# Reading a Nanobody Interface on 4-Hydroxybenzoyl-CoA Thioesterase

## The site and the binder

How does a small protein hold a surface that is greasy in the middle and polar around the edge? That is the problem posed by this face of 4-hydroxybenzoyl-CoA thioesterase from Bacillales. Helices and loops together offer aromatic and aliphatic side chains, with serines, acids and a histidine close by. A binder has to cover the nonpolar part and still satisfy the polar groups.

Target sequence: MVVEYSFRVKWGNTDAAGIVFYPNFYKWMDEATHEYFTAIAFPSSTLFVEQQVGTPLLEANCQFKSPLFFEDQVTVRSVVVELHQKVFKISHTFLRNEKLIAEGFEIRAWTSFKEKPKAYPIPDQVREKMMPKETLNR

The binder is a nanobody, numbered here sequentially along its chain.

Starting binder sequence: EVQLVESGGGLVQPGGSLRLSCAASDYLDSRTVMGWYRQAPGKGREFVAAINYDGVTNYADSVKGRFTISRDNSKNTVYLQMNSLRAEDTAVYYCAAFSLSGSLTSYWGQGTQVTVSS

Here is the predicted structure of the unmutated complex.
Amino acid sequence: MVVEYSFRVKWGNTDAAGIVFYPNFYKWMDEATHEYFTAIAFPSSTLFVEQQVGTPLLEANCQFKSPLFFEDQVTVRSVVVELHQKVFKISHTFLRNEKLIAEGFEIRAWTSFKEKPKAYPIPDQVREKMMPKETLNR
Amino acid sequence: EVQLVESGGGLVQPGGSLRLSCAASDYLDSRTVMGWYRQAPGKGREFVAAINYDGVTNYADSVKGRFTISRDNSKNTVYLQMNSLRAEDTAVYYCAAFSLSGSLTSYWGQGTQVTVSS
Repeated sequence: MVVEYSFRVKWGNTDAAGIVFYPNFYKWMDEATHEYFTAIAFPSSTLFVEQQVGTPLLEANCQFKSPLFFEDQVTVRSVVVELHQKVFKISHTFLRNEKLIAEGFEIRAWTSFKEKPKAYPIPDQVREKMMPKETLNR
Repeated sequence: EVQLVESGGGLVQPGGSLRLSCAASDYLDSRTVMGWYRQAPGKGREFVAAINYDGVTNYADSVKGRFTISRDNSKNTVYLQMNSLRAEDTAVYYCAAFSLSGSLTSYWGQGTQVTVSS
């Protein structure tokens, strides 16, 4: 499933040269992941309140292709590209007017916080939303 | 760094009530879940109640109907109203805040003792 997250670059996202300061891309990838979970019907804060489950970050990477400026309108396209038993990789593509701005990924674990944090298998209901079953081979 | 300060613990008779408060030293954003956990002697820490920024709540089955969690976002404070207290509710109660951003940061208070005894 592909999910889009759109925002406009704010003054506070830019440095003195008027160019987006790079940690904001990681902030936006994190926000895009939460929008992804909302779009698949598992809003992150509700998931945590009801099940004491979160998806803490294990790894993040971003390649910057073009600068962003104050008031730029940005769309982040997010899709799960790897789905393992307890861990998933979500890809984030930053676009401005369909031009590639940056691309990156996050690796996150399905983690229970009922006691000490511990990774558990991703439920089938969630897995099906992330990567629908492929057509059966004949 | 966020500090959480609990208050309101104490000694109470069975059937009594206590109200716990937990204040955060800093603003916690809308992706922060607040909650209460407890640890009885010789047991692991267990979930009691949680509340998100929008007021969605959840409770452990053992406290459902007796405890009420609430949140004042303007004061960065969460409350636990504990009614109809039982001996098995005796524990150290910990306030927790969970920032769901990034690697999921948790903040914990020092705990407040609740003792239910005749």

All structures and outcomes here are computed, not measured: each effect comes from comparing how a structure prediction model rates the interfaces. Each mutant is judged against the current lead, and replaces it only if predicted to bind better.

In the starting model, binder Arg31 forms a salt bridge with target Asp30, and binder Phe47 rests on target Gln52. The other contacts appear as their positions come up.

## CDR3 across the helix and loops

Could you kindly advise me whether L100I weakens or strengthens the grip of this binder on the target?

It weakens it, by a large predicted margin, so the starting design remains the current lead. Leu100, in CDR3, lies against target Ser44, Ser45 and Phe48, and its backbone hydrogen-bonds to target His34. With Ile100 the model finds no dependable placement. The two side chains match in size and polarity, so the contacts alone don't explain the loss; side-chain shape may matter here.

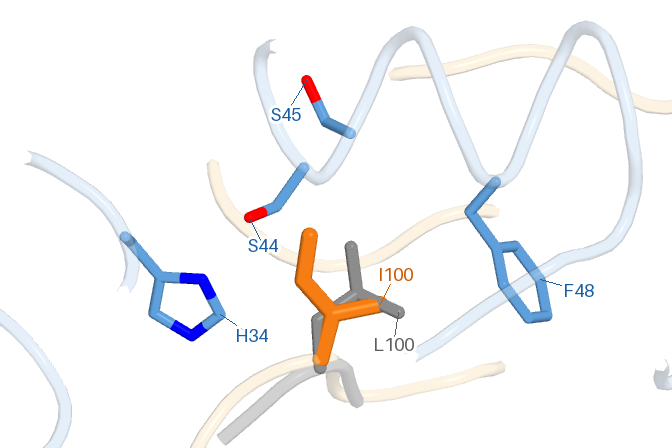
Close-up of L100I with the old side chain in gray, the new one in orange and target residues His34, Ser44, Ser45 and Phe48 in blue. Each close-up shows one of several predicted models, with close polar atoms joined by dashes; the text follows the consensus of the predictions, so the two can differ.

Does L104G improve complementarity at the interface with the target?

No, predicted binding worsens greatly, and the lead stands. Leu104, also in CDR3, nestles among target Phe48, Gly54, Pro56 and Phe113. Glycine has no side chain to cover that nonpolar group, which probably contributes to the loss. The mutant's position on the target is not reliably predicted.

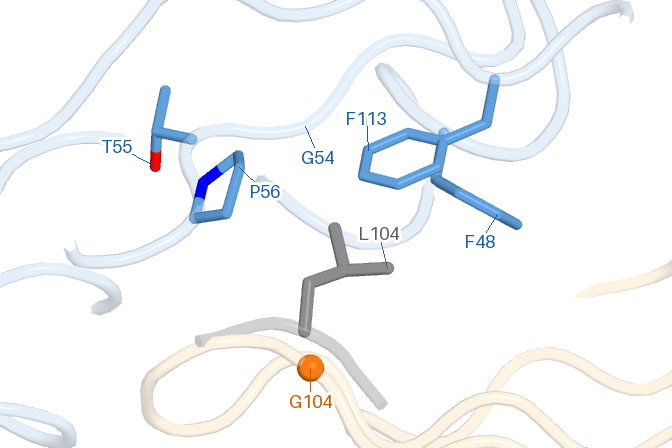
Close-up of L104G with target residues Phe48, Gly54, Thr55, Pro56 and Phe113.

Is binding to the target worse or better with V33M/N52L/L100E?

Worse, and by a wide predicted margin; the lead is kept. Val33 in CDR1 sits on target Ser45, Phe48 and Val49. Asn52 in CDR2 hydrogen-bonds to Ser45 and also touches Val49, while Leu100 makes the contacts already described. None of the three replacements has a trustworthy modelled pose. A charged glutamate facing Phe48 is a plausible contributor, but the three changes came together and can't be separated.

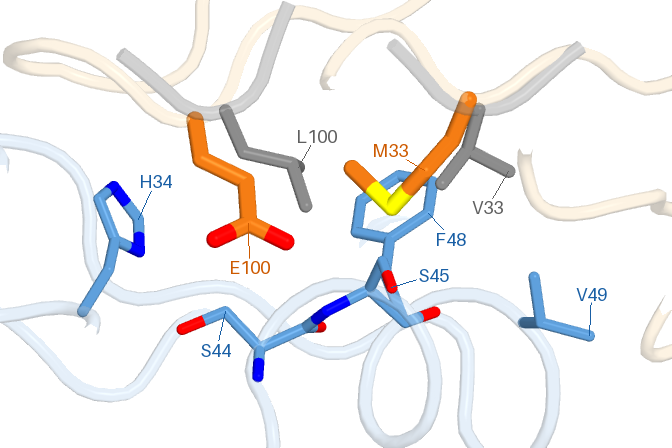
Close-up of L100E and V33M, laid onto the earlier design's pose, with target residues His34, Ser44, Ser45, Phe48 and Val49.

Hey, G102S: good idea or bad idea for binding?

Bad idea; predicted binding drops sharply, and the lead doesn't change. Gly102 in CDR3 works through its backbone, with one hydrogen bond to target Asp30 and another to the backbone of target Leu57. For Ser102 the model gives no pose to rely on. Serine adds a side chain where glycine has none, and this close contact may tolerate that poorly.

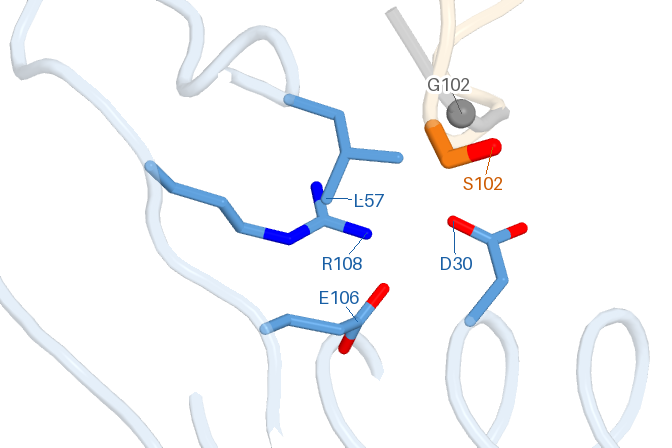
Close-up of G102S with target residues Asp30, Leu57, Glu106 and Arg108.

Is L104R likely to strengthen binding?

No, it probably weakens it, and the predicted loss is large. The current lead keeps Leu104 among target Phe48, Gly54, Pro56 and Phe113. Arginine brings a positive charge to these mostly nonpolar neighbours, a likely mismatch. Its modelled placement is too uncertain to say which contacts survive.

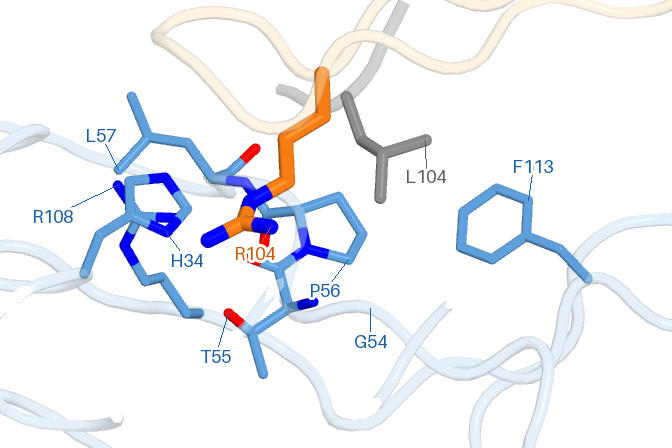
Close-up of L104R, laid onto the earlier design's pose, with target residues His34, Gly54, Thr55, Pro56, Leu57, Arg108 and Phe113.

## CDR2 beside the helix

Should N52F be considered a gain-of-binding variant?

No, it is predicted to lose binding, heavily, so the lead holds. Asn52 hydrogen-bonds to target Ser45 and lies against Ser45 and Val49. Phenylalanine is much bulkier, and may be more than this spot can accept. The model does not settle on a credible position for it.

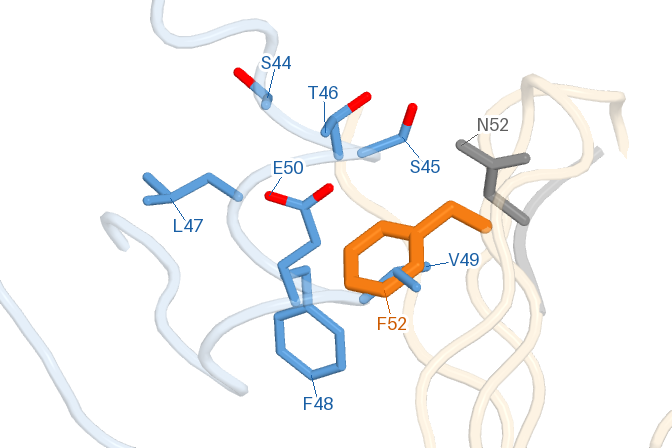
Close-up of N52F, laid onto the earlier design's pose, with target residues Ser44, Ser45, Thr46, Leu47, Phe48, Val49 and Glu50.

Could you kindly advise me whether I51W weakens or strengthens the grip of this binder on the target?

It weakens it, again by a large predicted margin, and the lead is unchanged. Ile51 in CDR2 only grazes target Val49, so there is little direct contact to lose. Tryptophan's much greater size may disturb its surroundings, but with no reliable pose that remains a guess.

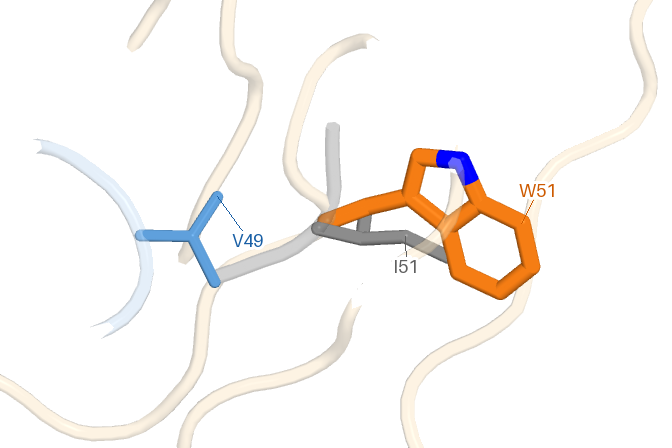
Close-up of I51W, laid onto the earlier design's pose, with target residue Val49.

## CDR3, CDR2 and CDR1 in turn

Does L104M improve complementarity at the interface with the target?

Yes, binding is predicted to improve, and this mutant becomes the current lead. Met104 keeps Leu104's contacts with target Phe48, Gly54, Pro56 and Phe113 and adds Thr55. Elsewhere in CDR3, Ser101 gains a hydrogen bond to target Asp30. Methionine is nonpolar like leucine but longer, which may let it cover more of this patch.

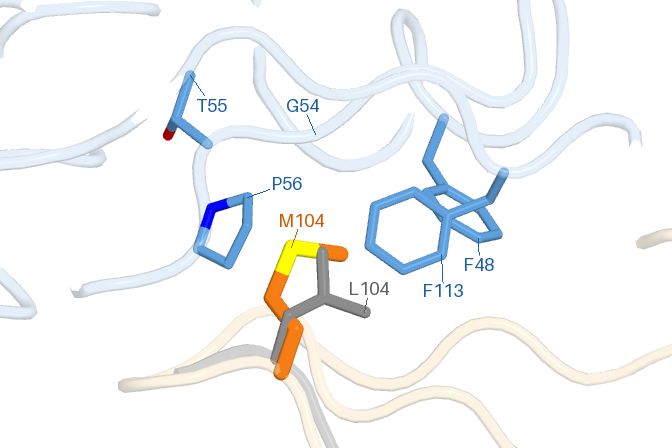
Close-up of L104M with target residues Phe48, Gly54, Thr55, Pro56 and Phe113.

Is binding to the target worse or better with A50L?

Better, by prediction, and the change is carried forward alongside Met104. Ala50 in CDR2 just brushes target Val49. Leu50 settles against Phe48, Val49 and Gln52. The larger nonpolar side chain probably helps by covering more of the greasy surface.

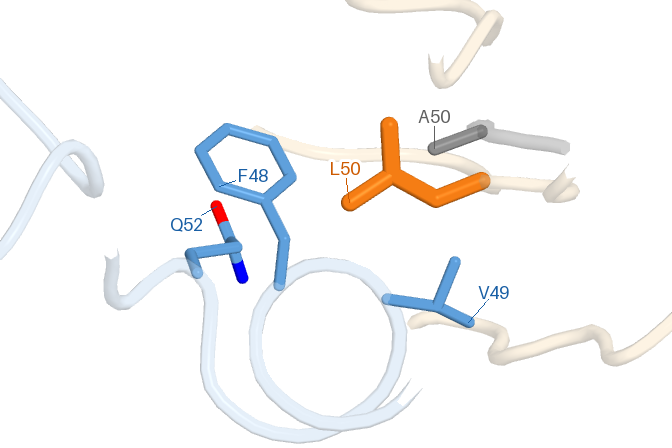
Close-up of A50L with target residues Phe48, Val49 and Gln52.

Hey, R31Y/N52S/V56I: good idea or bad idea for binding?

Good idea: predicted affinity rises, and all three changes join the current lead. In the lead being replaced, Arg31 touches target His34 and no longer shows its salt bridge to Asp30; Tyr31 reaches both His34 and target Glu31. Ser52 gives up Asn52's hydrogen bond to target Ser45 and merely skims Ser45 and Val49. Residue 56, in CDR2, stays peripheral, with Ile56 lightly meeting Thr46 and Val49. Binder Val33 also loses its contact with Ser45. Tyrosine's broad aromatic side chain may offset these losses, but the trio can't be untangled.

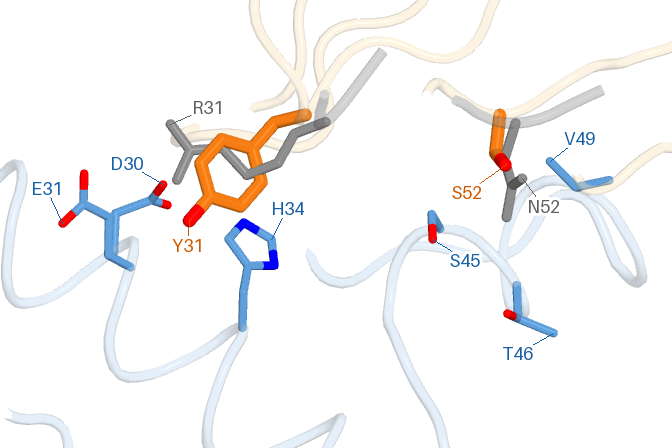
Close-up of R31Y and N52S with target residues Asp30, Glu31, His34, Ser45, Thr46 and Val49.

## The three loops together

Is N58R/F98S/G102L likely to strengthen binding?

No, it probably weakens it, with a large predicted loss, and the lead stays. The side chain of Asn58 in CDR2 hydrogen-bonds to the backbone of target Val49 and Glu50. Phe98 in CDR3 rests on target Phe48, and Gly102 makes its two backbone hydrogen bonds. The model cannot place the replacements dependably. Swapping aromatic Phe98 for small, polar serine could cost nonpolar contact, though no change here is tested alone.

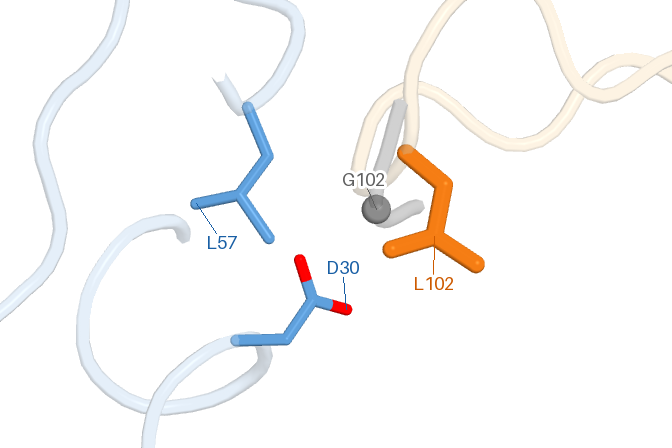
Close-up of G102L with target residues Asp30 and Leu57.

Should M104G be considered a gain-of-binding variant?

No, it is predicted to lose binding, plainly though less drastically than many mutants above. Met104 remains in the lead, covering target Phe48, Gly54, Pro56 and Phe113. Gly104 only skims Pro56. Losing the nonpolar side chain is the likely reason.

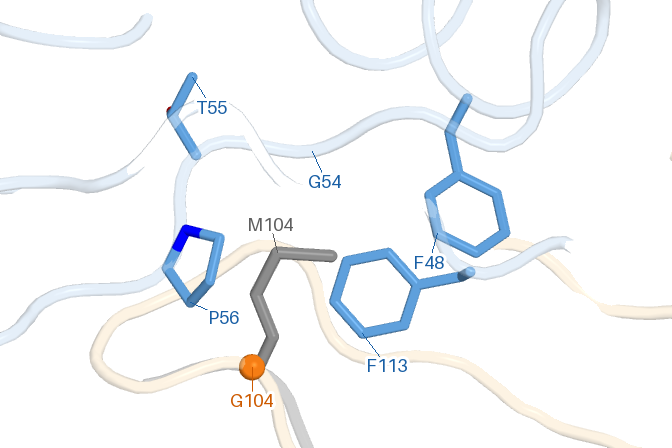
Close-up of M104G with target residues Phe48, Gly54, Thr55, Pro56 and Phe113.

Could you kindly advise me whether L100F weakens or strengthens the grip of this binder on the target?

It weakens it, by a large predicted margin, and Leu100 is retained. That leucine still touches target Ser44, Ser45 and Phe48, with its backbone bonded to His34. Phenylalanine is also nonpolar, so its larger ring may simply fit badly. No credible pose is available to confirm this.

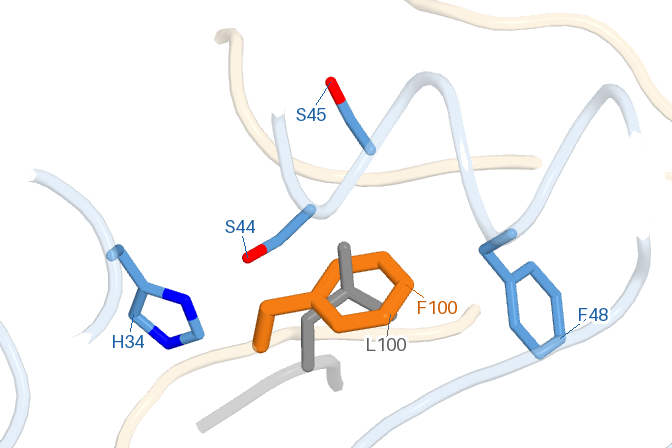
Close-up of L100F with target residues His34, Ser44, Ser45 and Phe48.

Does Y31P improve complementarity at the interface with the target?

No, predicted binding worsens, and Tyr31 stays in the lead. Tyr31 lies against target Glu31 and His34, whereas Pro31 has no lasting contact with the target. Binder Tyr37, a framework residue, also loses its hydrogen bond to target Gln52. Proline lacks tyrosine's aromatic ring, which probably accounts for part of the loss.

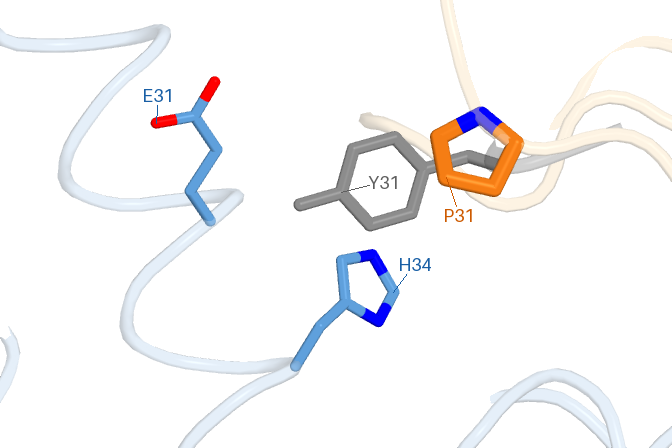
Close-up of Y31P with target residues Glu31 and His34.

Is binding to the target worse or better with Y31N/G102A/M104L?

Worse, by a large predicted margin; the lead is unaltered. Asn31 only glances off target His34 and loses Glu31. Leu104 keeps Gly54, Pro56 and Phe113 but gives up Phe48. Ala102 retains both backbone hydrogen bonds and even gains contact with target Leu57. Reduced contact at 31 and 104 may contribute, yet it hardly explains so large a drop, and the changes can't be ranked.

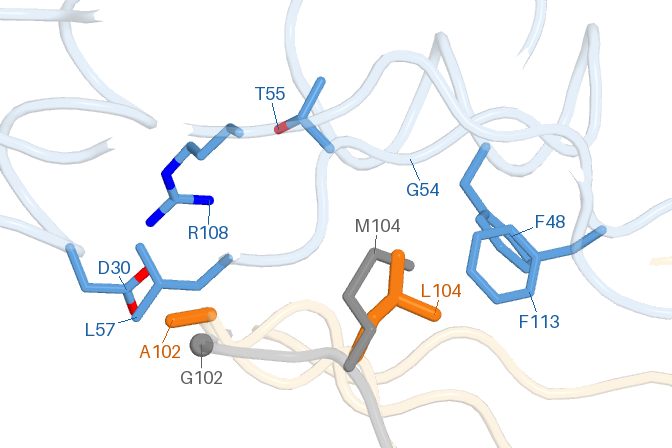
Close-up of M104L and G102A with target residues Asp30, Phe48, Gly54, Thr55, Leu57, Arg108 and Phe113.

Hey, V33I: good idea or bad idea for binding?

Neither, really. Predicted binding holds steady, and the lead keeps Val33. Ile33 preserves the contacts with target Phe48 and Val49 and adds Ser45. Both side chains are nonpolar and similar in size, which may be why the swap matters so little.

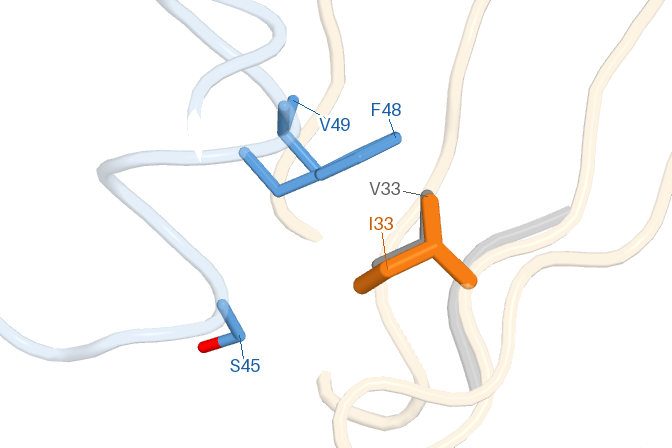
Close-up of V33I with target residues Ser45, Phe48 and Val49.

## The resulting complex

The overall best design carries R31Y/A50L/N52S/V56I/L104M. It is predicted to bind far better than the starting binder, with a confidently modelled interface.

Best design sequence: EVQLVESGGGLVQPGGSLRLSCAASDYLDSYTVMGWYRQAPGKGREFVALISYDGITNYADSVKGRFTISRDNSKNTVYLQMNSLRAEDTAVYYCAAFSLSGSMTSYWGQGTQVTVSS

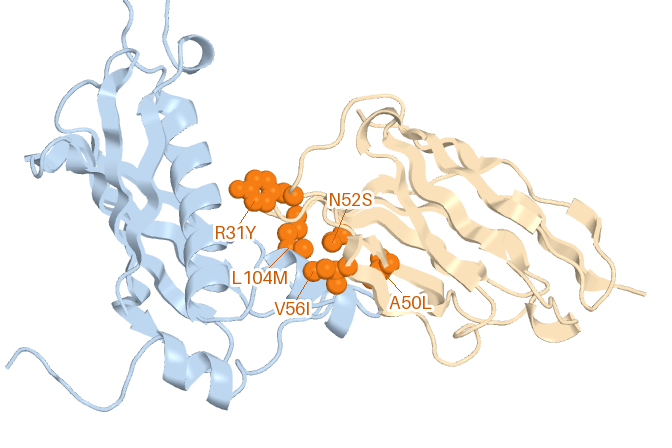
The whole final complex, with the target in pale blue, the binder in pale orange and the side chains that differ from the start as orange spheres.

## What this target wants from a binder

The predictions favor nonpolar cover over target Phe48 and its neighbours. At binder position 104, methionine does best; glycine and arginine are poor choices. Position 50 rewards leucine over alanine. Position 100 appears exacting: isoleucine and phenylalanine each fail alone, and glutamate fails within a group. Position 33 accepts valine or isoleucine.

Near target Glu31 and His34, tyrosine at position 31 is favored over proline, though its advantage over arginine was seen only in a group. Keep Gly102: serine fails alone, while alanine and leucine appear only in losing groups. Avoid large aromatics at 51 and 52; serine at 52 is acceptable within a winning group, despite losing a hydrogen bond. Asn58 and Phe98 have useful modelled contacts and are worth keeping, but their individual importance remains untested.